# Shaping an antibody against the CS domain of NudC domain-containing protein 2

How does a binder hold a surface where charged side chains lie beside small nonpolar ones? Charges are costly to take out of water without a partner, while flat patches need a close fit. This site on the CS domain of mouse NudC domain-containing protein 2 poses both problems for an antibody Fv. All structures and binding effects here are model predictions, and experiments might show something different.

Target: CGTPWGQWYQTLEEVFIEVQVPPGTRAQDIQCGLQSRHVALAVGGREILKGKLFDSTIADEGTWTLEDRKMVRIVLTKTKRDAANCWTSLL

Starting Fv: VH: QITLKESGPTLVKPTQTLTLTCTFSGFSLAEDGVEASWIRQPPGKALEWLASIDHNGRKDYNPSLKSRLTVTKDTSKNQVVLTMTNMDPVDTATYYCAREDDGSLDYWGQGTLVTVSS VL: DIQMTQSPSSLSTSVGDRVTITCRASQDNLRFLAWYQQKPGKAPKLLIYDASKLASGVASRFSGSGSGTDFTFTISSLQPEDVATYFCQQLYLDIYTFGQGTKLEIK

In silico complex, binder last:
């Protein structure tokens, strides 16, 4: 699913959030908070994404990385992992 | 139009279990993204979060009180129930239920004062 | 420890004055922070969410700002009906934490 800041998509077990960031962005410029039902991402003090997730995730398994393409990639693990629990929106 | 109302006993003896019910009107607990929370406030003191339950039945508890708390919901009755065991006079407080939206509590019940004394 | 420290604990000032109340979090809560007004005998009322966004139907004289660990609530011109206790609240690691409150009075 496309968004103004990038895209998000899912598998049965995981949710992926990919945010485009300016060239030259460093890991120290990124503030990312991953809770079980809430996500927030700011780059250089500018909020890009913030809100309540469609459904619960396992907070301890949430991760984020800054990729070589100047993209922040967030990976969340769904609490419910069957076809009946497909997320219809990120937030 | 959205209202929440707490109900239950106003006087409880030490060691007894408190059971409080929150009834929602103008809004369904079965809707996606809905979370209900319980908060208490001792007279003249700060607010203290107790527990939350979401539309999928996920529960979160205040870690300092977790062993004493149970939160459940009955979507057919549009109700959320809090149970708190082993009540003590220090638990005397006004108990509120509230709806959570995006990390904040946007609708609150009027509260019910629960006094714990012999 | 997840803590919210609110100051001052009480404040007495005049109608028309600018009022400032602060909250400090123990860790960066990524602006999951709210401000509430509570009048005696009443439930809290949400004024500000996401650190700076005004809740529906709330007067524009109320505002919030801040990021990281330091947050400020402001009343630009105090009105008589603003006499109340004000609380901050954060959501961090799925735990709701409230400040101890600020009792606001008019001289």
């Amino acid at each position: 699913c496309g968004t103004p800041w990038g895209q998000w998509y899912q598998t049965l077990e995981e949710v992926f959030i990919e945010v485009q960031v300016p060239p030259g962005t460093r890991a120290q410029d990124i503030q990312c908070g991953l809770q079980s039902r809430h996500v927030a991402l700011a780059v250089g003090g500018r909020e890009i994404l913030k809100g309540k997730l469609f459904d619960s995730t396992i907070a301890d398994e949430g991760t984020w990385t800054l990729e070589d393409r100047k993209m922040v990639r967030i990976v969340l693990t769904k609490t419910k992992r069957d076809a009946a629990n497909c997320w219809t929106s990120l937030l | 139009q959205i209202t929440l109302k707490e109900s239950g006993p106003t006087l409880v003896k030490p060691t007894q279990t408190l059971t409080l019910t929150c009834t929602f009107s103008g809004f369904s607990l079965a809707e996606d993204g809905v979370e209900a929370s319980w908060i208490r406030q001792p007279p003249g003191k700060a607010l203290e979060w107790l527990a939350s339950i979401d539309h999928n039945g996920r529960k979160d508890y205040n870690p300092s009180l977790k062993s004493r708390l149970t939160v459940t919901k009955d979507t057919s009755k549009n109700q959320v129930v809090l149970t708190m065991t082993n009540m003590d006079p220090v638990d005397t407080a006004t108990y509120y239920c509230a709806r959570e939206d995006d990390g904040s509590l946007d609708y609150w019940g009027q509260g019910t004062l629960v006094t714990v004394s012999s | 420890d997840i803590q919210m420290t609110q100051s001052p604990s009480s404040l007495s000032t005049s109608v028309g004055d600018r009022v400032t109340i602060t909250c400090r979090a123990s860790q960066d809560n990524l602006r999951f922070l709210a401000w509430y007004q509570q009048k005696p005998g009443k439930a809290p009322k949400l004024l500000i969410y996401d650190a700076s966004k005004l809740a529906s139907g709330v007067a524009s004289r109320f505002s919030g700002s801040g990021s990281g660990t330091d947050f400020t609530f402001t009343i630009s011109s105090l009105q008589p009906e603003d006499v109340a206790t004000y609380f901050c609240q954060q959501l961090y690691l799925d735990i709701y934490t409230f400040g101890q409150g600020t009792k606001l009075e008019i001289k």

Residues are numbered sequentially along each chain, not by an antibody scheme. Each design is compared with the parent sequence, meaning the best one so far.

## The light chain over the target's strands and adjoining loop

What does light D94H do in CDR-L3? Predicted binding is far weaker. Light Asp94 hydrogen-bonds through its backbone to target Gln35, and it rests against target Ser36, bonding to its side chain and backbone. With histidine, the complex cannot be modelled reliably, so the new contacts are unknown. A compact hydrogen-bond acceptor probably suits this loop better than a ring.

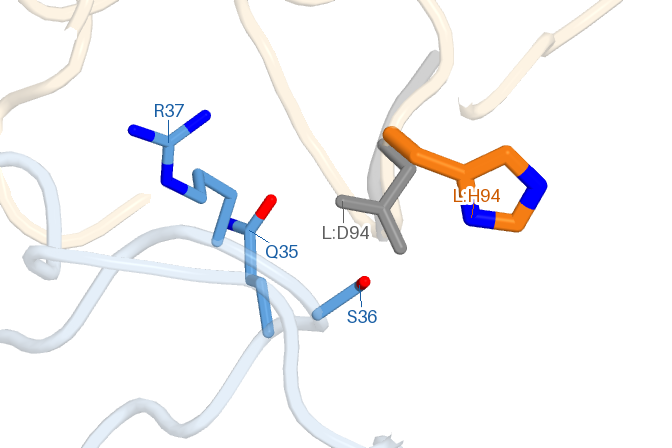
Light D94H, with the old side chain in gray, the new one in orange, and target Gln35, Ser36 and Arg37 in blue. The close-ups each come from a single predicted structure, whose polar contacts are dashed; the text follows the consensus of the predictions, so the two can differ.

How does light R31W fare in CDR-L1? Computed binding is about the same, and the edit is not kept. Light Arg31 puts a positive charge near target Lys50. Tryptophan removes that charge, keeps the backbone hydrogen bond to the lysine, and lies against target Gln31, Ala40, Ala42 and Lys50. However, the pose shifts and heavy Gly33 and Asn56 lose hydrogen bonds, which may cancel the gain.

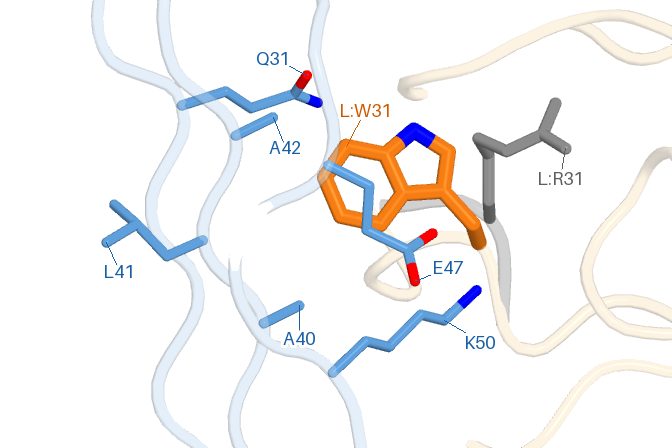
Light R31W with target Gln31, Ala40, Ala42 and Lys50.

What if light L91G removes a CDR-L3 side chain? The design underperforms in silico. Light Leu91 sits against target His38 while its backbone bonds to target Gln35. Glycine replaces these contacts with a backbone bond to that histidine, and the antibody settles differently. The leucine seems to help seat the loop, which glycine may also make more flexible.

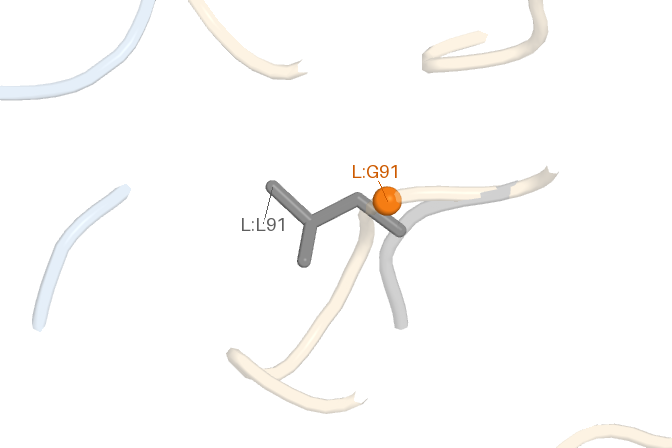
Light L91G, with the old binder overlaid on the new pose.

What comes of light L30F in CDR-L1? Computed binding goes up slightly, and this becomes the parent sequence. Leucine covers target Gln31, Cys32, Gly33 and Ala40, whereas phenylalanine concentrates on Cys32 and Gly33 and retains the backbone bond to target Lys50. A flat ring plausibly suits a strand left exposed by glycine. Other contacts change too: light Lys53 gains a salt bridge to target Glu47, while heavy Asn56 loses its bond to target Lys80.

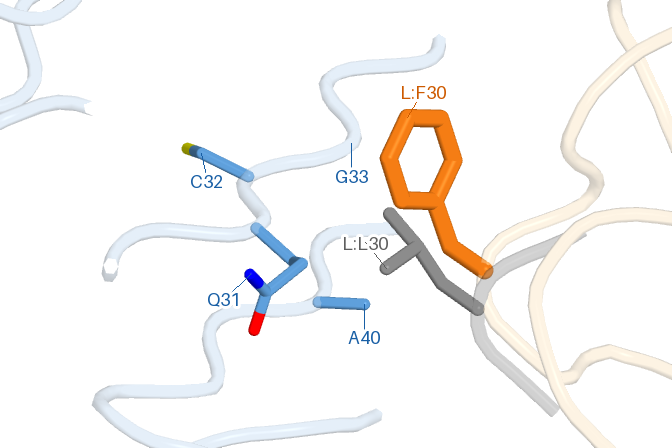
Light L30F with target Gln31, Cys32, Gly33 and Ala40.

Does enlarging a nearby ring with light F32W matter? Predicted binding hardly changes, so the parent sequence stays. Light Phe32 contacts target His38, Val39, Ala40 and Lys50. Tryptophan keeps the histidine and lysine but exchanges the others for target Gly51, apparently an even trade.

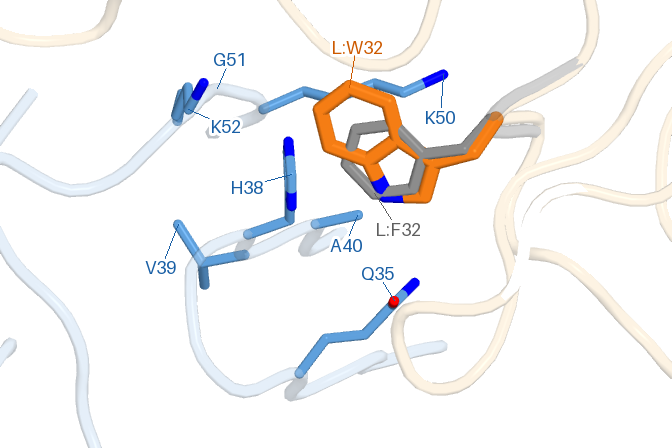
Light F32W with target His38, Val39, Ala40, Lys50 and Gly51.

## Both chains along the charged border

What happens with heavy R58Q + light R31Q + light L91H? Computed binding goes down sharply. In the parent sequence, heavy Arg58 hydrogen-bonds to target Ser36 and Ser56, light Arg31 bonds to target Lys50, and light Leu91 leans on target His38. No dependable pose emerges after the edits. Losing the leucine is a reasonable suspect given the glycine result, but this design cannot separate the causes.

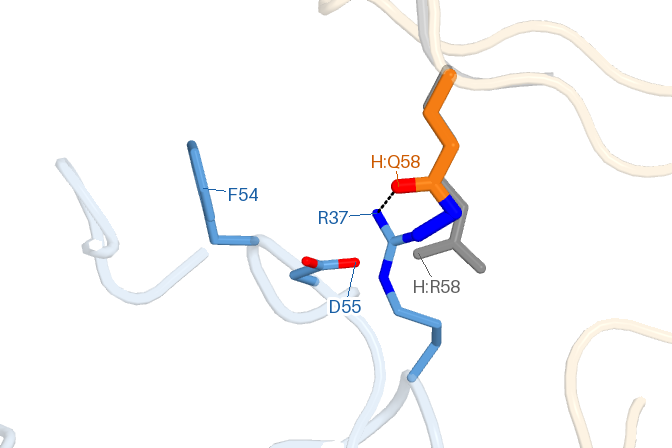
Heavy R58Q with target Arg37, Phe54 and Asp55, the old binder overlaid on the new pose.

How about heavy D54H + light K53T + light L93N? The design ties the parent sequence in silico and is set aside. Heavy position 54 loses its salt bridge to target Arg37, as does light position 53 to target Glu47. Light Asn93 keeps the backbone bond to target Gln35 and adds a hydrogen bond to target Ser36. New salt bridges may compensate, linking heavy Arg58 to target Asp55 and light Arg31 to target Glu47.

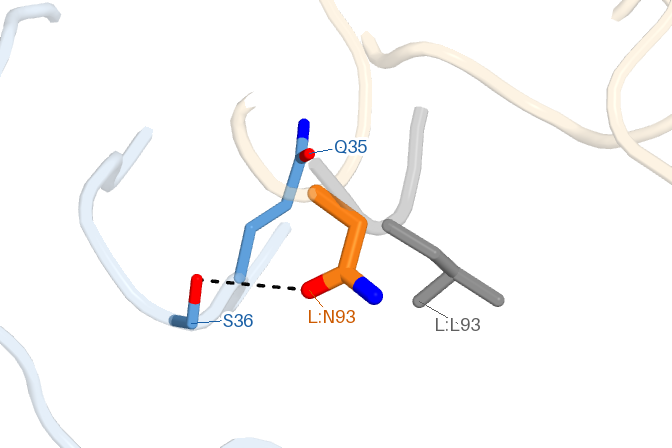
Light L93N with target Gln35 and Ser36.

What does reversing a charge with light R31D do? Computed binding stays level, and the arginine remains. Aspartate removes the like-charge pairing with target Lys50 but forms no salt bridge to it. Arginine, tryptophan and aspartate all make the backbone bond to that lysine, which may explain this position's tolerance.

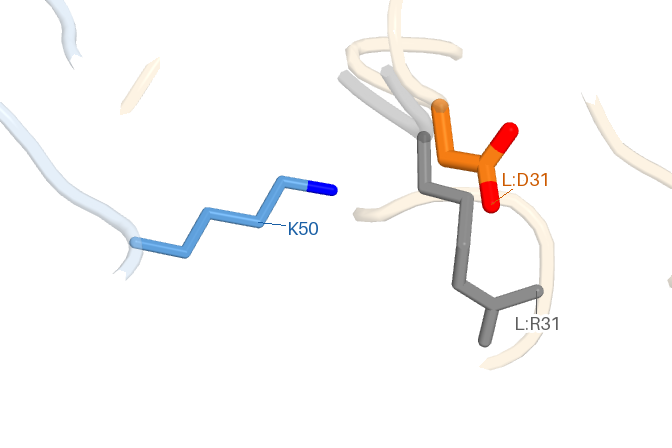
Light R31D with target Lys50.

Where does heavy D102S + light F30V + light K53F lead? Predicted binding is weaker. Light Val30 touches only target Gly33, giving up the ring's contact with target Cys32 and the backbone bond to Lys50. Light Phe53 trades the salt bridge to target Glu47 for contact with target Ala42 and Gly45. In CDR-H3, heavy Ser102 bonds to target Lys50, where aspartate bonded to the backbone of target Lys52. The pose also moves, breaking the salt bridge between heavy Asp54 and target Arg37, so no single edit can be blamed.

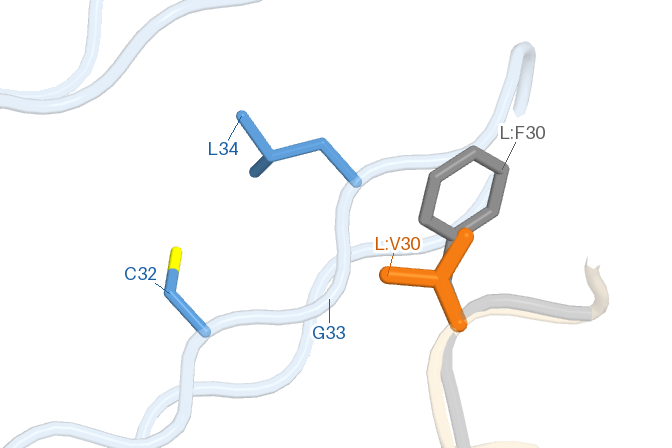
Light F30V with target Cys32, Gly33 and Leu34, the old binder overlaid on the new pose.

What does heavy H55W change in CDR-H2? Predicted binding is much the same, and the edit is dropped. Histidine only grazes target Arg37 and Phe54, while tryptophan settles against the phenylalanine. Hydrogen bonds to target Ser36, Lys50 and Lys52 disappear elsewhere, possibly offsetting the added aromatic contact.

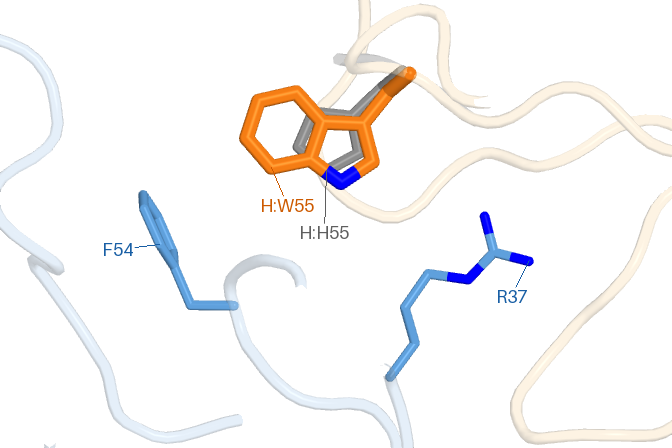
Heavy H55W with target Arg37 and Phe54.

And light K53Y, in CDR-L2? Computed binding barely moves, leaving the parent sequence in place. The lysine's salt bridge to target Glu47 gives way to a glancing touch from tyrosine. That bridge appears dispensable, though new ones from heavy Glu35 and Asp60 to target Arg37 may mask its loss.

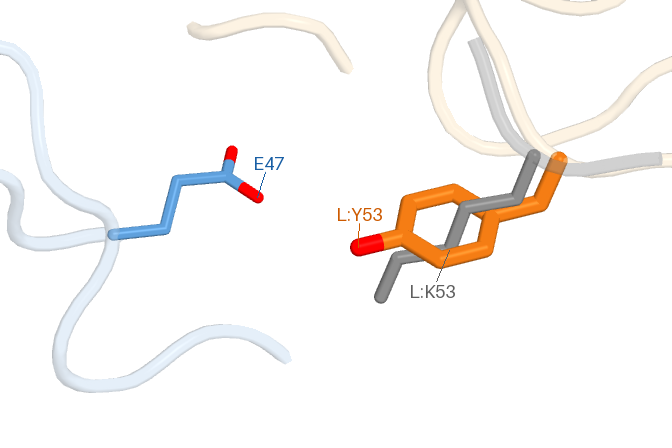
Light K53Y with target Glu47.

## The CDR3 loops around target His38

How does heavy H55S + heavy D102Q + light L91Q compare? It underperforms in silico. Heavy Ser55 has no lasting contact where histidine had faint ones, and heavy Gln102 preserves the bond to the backbone of target Lys52. Light Gln91 still lies against target His38 and now hydrogen-bonds to it, but loses the backbone bond to target Gln35. This fits a preference for leucine there, although the other edits may contribute.

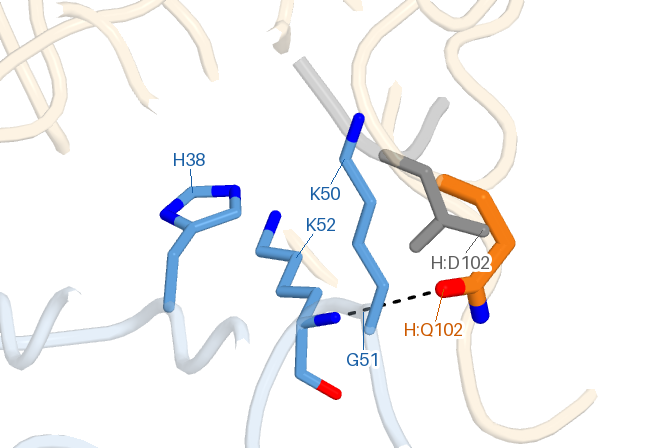
Heavy D102Q with target His38, Lys50, Gly51 and Lys52.

What is the effect of heavy G103T + light F32W + light Y92N? Computed binding holds steady, and none of the edits is kept. Marginal contacts become definite, with heavy Thr103 meeting target His38 and light Asn92 hydrogen-bonding to target Gln35. Light Trp32 reaches target Gly33 and Gln35 in place of Ala40 and Lys50. Meanwhile, heavy Arg58 loses its bonds to target Ser36 and Ser56, so the interface seems rearranged without net benefit.

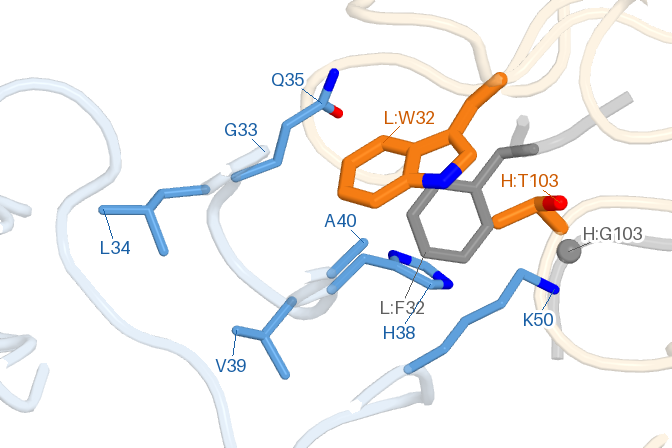
Light F32W + heavy G103T with target Gly33, Gln35, His38 and Val39.

## CDR-L1 and CDR-H2 on either side of the site

What follows from heavy G33W + heavy N56Y + light F30Q? Predicted binding is much weaker. Heavy Gly33 lies just within reach of target Lys52, heavy Asn56 skims target Arg37, Phe54, Asp55 and Lys80, and light Phe30 covers target Cys32 and Gly33. The edited antibody has no trustworthy placement. Crowding by the new rings and loss of the phenylalanine are both possible causes.

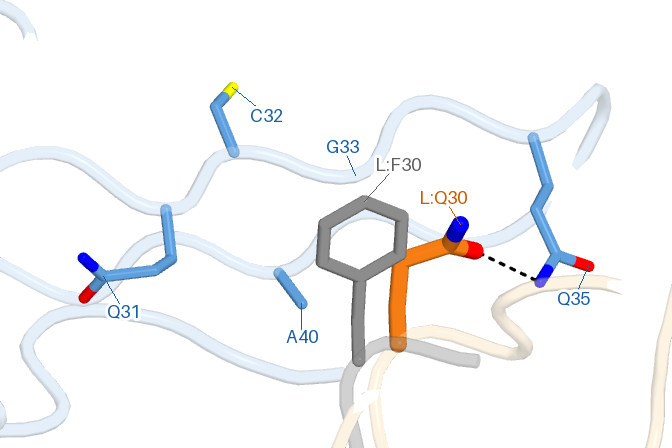
Light F30Q with target Gln31, Cys32, Gly33, Gln35 and Ala40.

What does light F30E do alone? The design underperforms by a wide margin in silico. The ring over target Cys32 and Gly33 is gone, and the modelled complex is too uncertain to show new contacts. A likely explanation is that this patch offers no positive partner to repay the cost of burying a carboxylate.

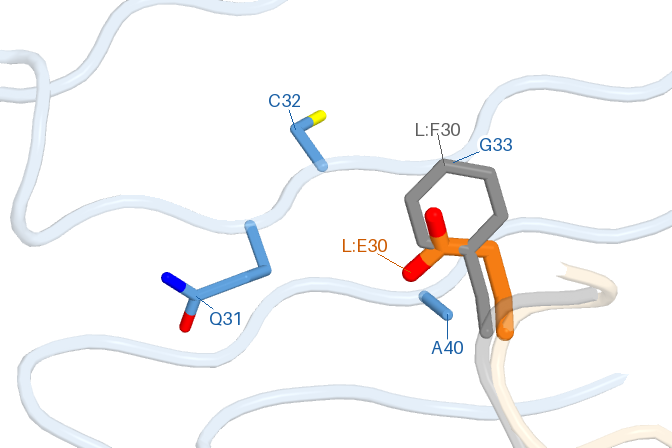
Light F30E with target Gln31, Cys32, Gly33 and Ala40.

How does an acid fare in CDR-H2, with heavy H55D? Predicted binding is stronger, and the design becomes the parent sequence. Where histidine only brushed target Arg37 and Phe54, aspartate forms a salt bridge to the arginine, alongside heavy Asp54. Since tryptophan here made no difference, matching the charge probably matters more than adding surface. Heavy Asn56 also gains a backbone bond to target Lys80.

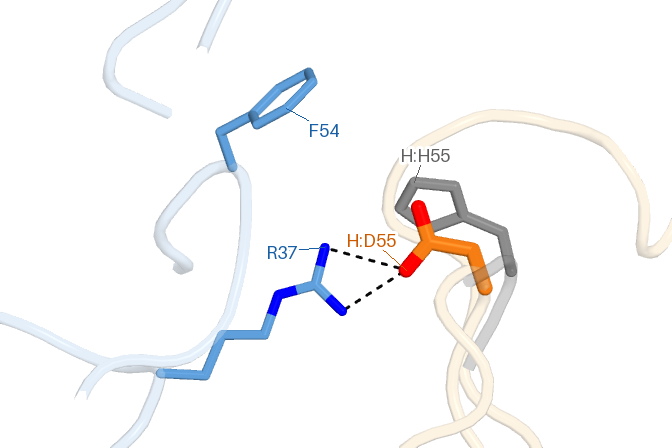
Heavy H55D with target Arg37 and Phe54.

What about heavy D54Y + light R31E + light F32D? Computed binding goes down steeply, and no credible pose remains. The edits remove an acid paired with target Arg37, change the residue whose backbone bonds to target Lys50, and replace the ring covering target His38, Val39, Ala40 and Lys50 with a charge. Their separate effects are unknown, but acids near a lysine seem unable to make up for the lost packing and pairing.

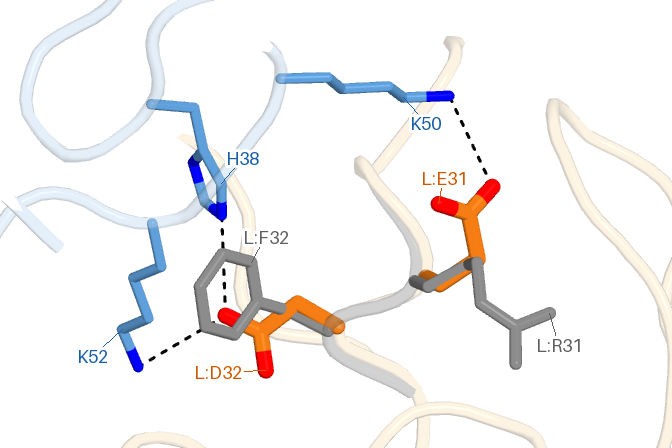
Light F32D + light R31E with target His38, Lys50 and Lys52, the old binder overlaid on the new pose.

What results from heavy R58Q + light F32W + light L93N? The design outperforms the parent sequence in silico, and all three edits are kept. Heavy Gln58 hydrogen-bonds to target Ser56, where arginine bonded to target Ser36. Light Trp32 retains target His38, Ala40 and Lys50 while swapping Val39 for Gly51, and light Asn93 preserves the backbone bond to target Gln35. Each edit has appeared in a design that brought no gain, so the combination or the presence of heavy Asp55 may matter. These modest contact changes do not clearly explain the result.

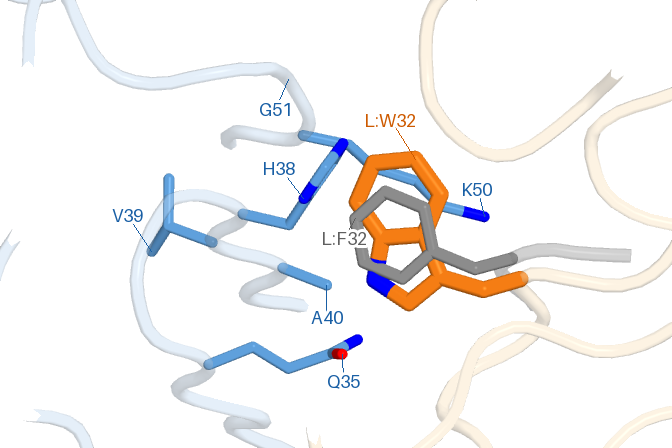
Light F32W with target His38, Val39, Ala40, Lys50 and Gly51.

What if light F30S puts a small polar residue in CDR-L1? Computed binding goes down, so phenylalanine stays. The ring covers target Gln31, Cys32 and Gly33, whereas serine makes no stable contact. The pose shifts, and heavy Asp55 loses its salt bridge to target Arg37. As with the other edits here, this suggests that a sizeable nonpolar side chain helps position the whole antibody.

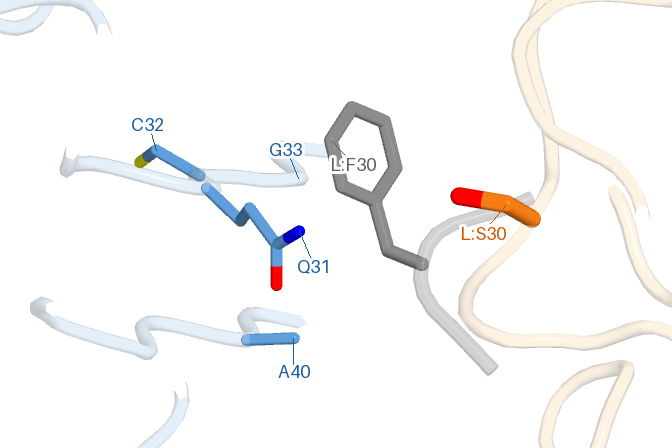
Light F30S with target Gln31, Cys32, Gly33 and Ala40.

## The whole interface

The best design overall carries heavy H55D + heavy R58Q + light L30F + light F32W + light L93N. Its predicted binding is far stronger than that of the starting Fv, with moderate confidence in the modelled interface.

Final Fv: VH: QITLKESGPTLVKPTQTLTLTCTFSGFSLAEDGVEASWIRQPPGKALEWLASIDDNGQKDYNPSLKSRLTVTKDTSKNQVVLTMTNMDPVDTATYYCAREDDGSLDYWGQGTLVTVSS VL: DIQMTQSPSSLSTSVGDRVTITCRASQDNFRWLAWYQQKPGKAPKLLIYDASKLASGVASRFSGSGSGTDFTFTISSLQPEDVATYFCQQLYNDIYTFGQGTKLEIK

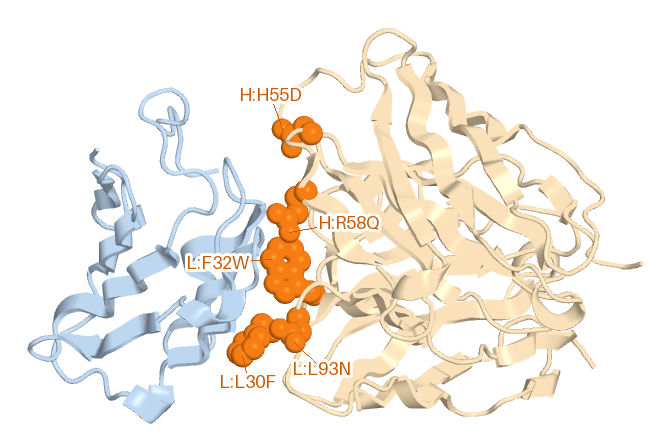
The final complex, with the target in pale blue, the binder in pale orange, and side chains that differ from the start as orange spheres.

What does this target want from a binder? Over its strands, the predictions favor nonpolar bulk from the light chain: phenylalanine at position 30 against target Cys32 and Gly33, either phenylalanine or tryptophan at position 32, and leucine at position 91 against target His38. At the adjoining loop, they favor keeping light Asp94 bonded to target Gln35 and Ser36.

Around that core, they favor acids that can reach a positive partner. Heavy Asp54 and Asp55 pair with target Arg37, heavy Glu35 and Glu100 with target Lys52, and light Asp50 with target Lys50, though only heavy Asp55 has its benefit isolated by a single edit. Neutral amides fit at heavy 58 and light 93 in the final combination, while light 31 and 53 tolerate the single edits tried.

The predictions argue against a small polar or acidic residue at light 30, glycine at light 91 and histidine at light 94. Less certainly, because the evidence comes from combined edits, they also discourage polar replacements at light 91, an acid at light 32, and large rings at heavy 33, 54 and 56.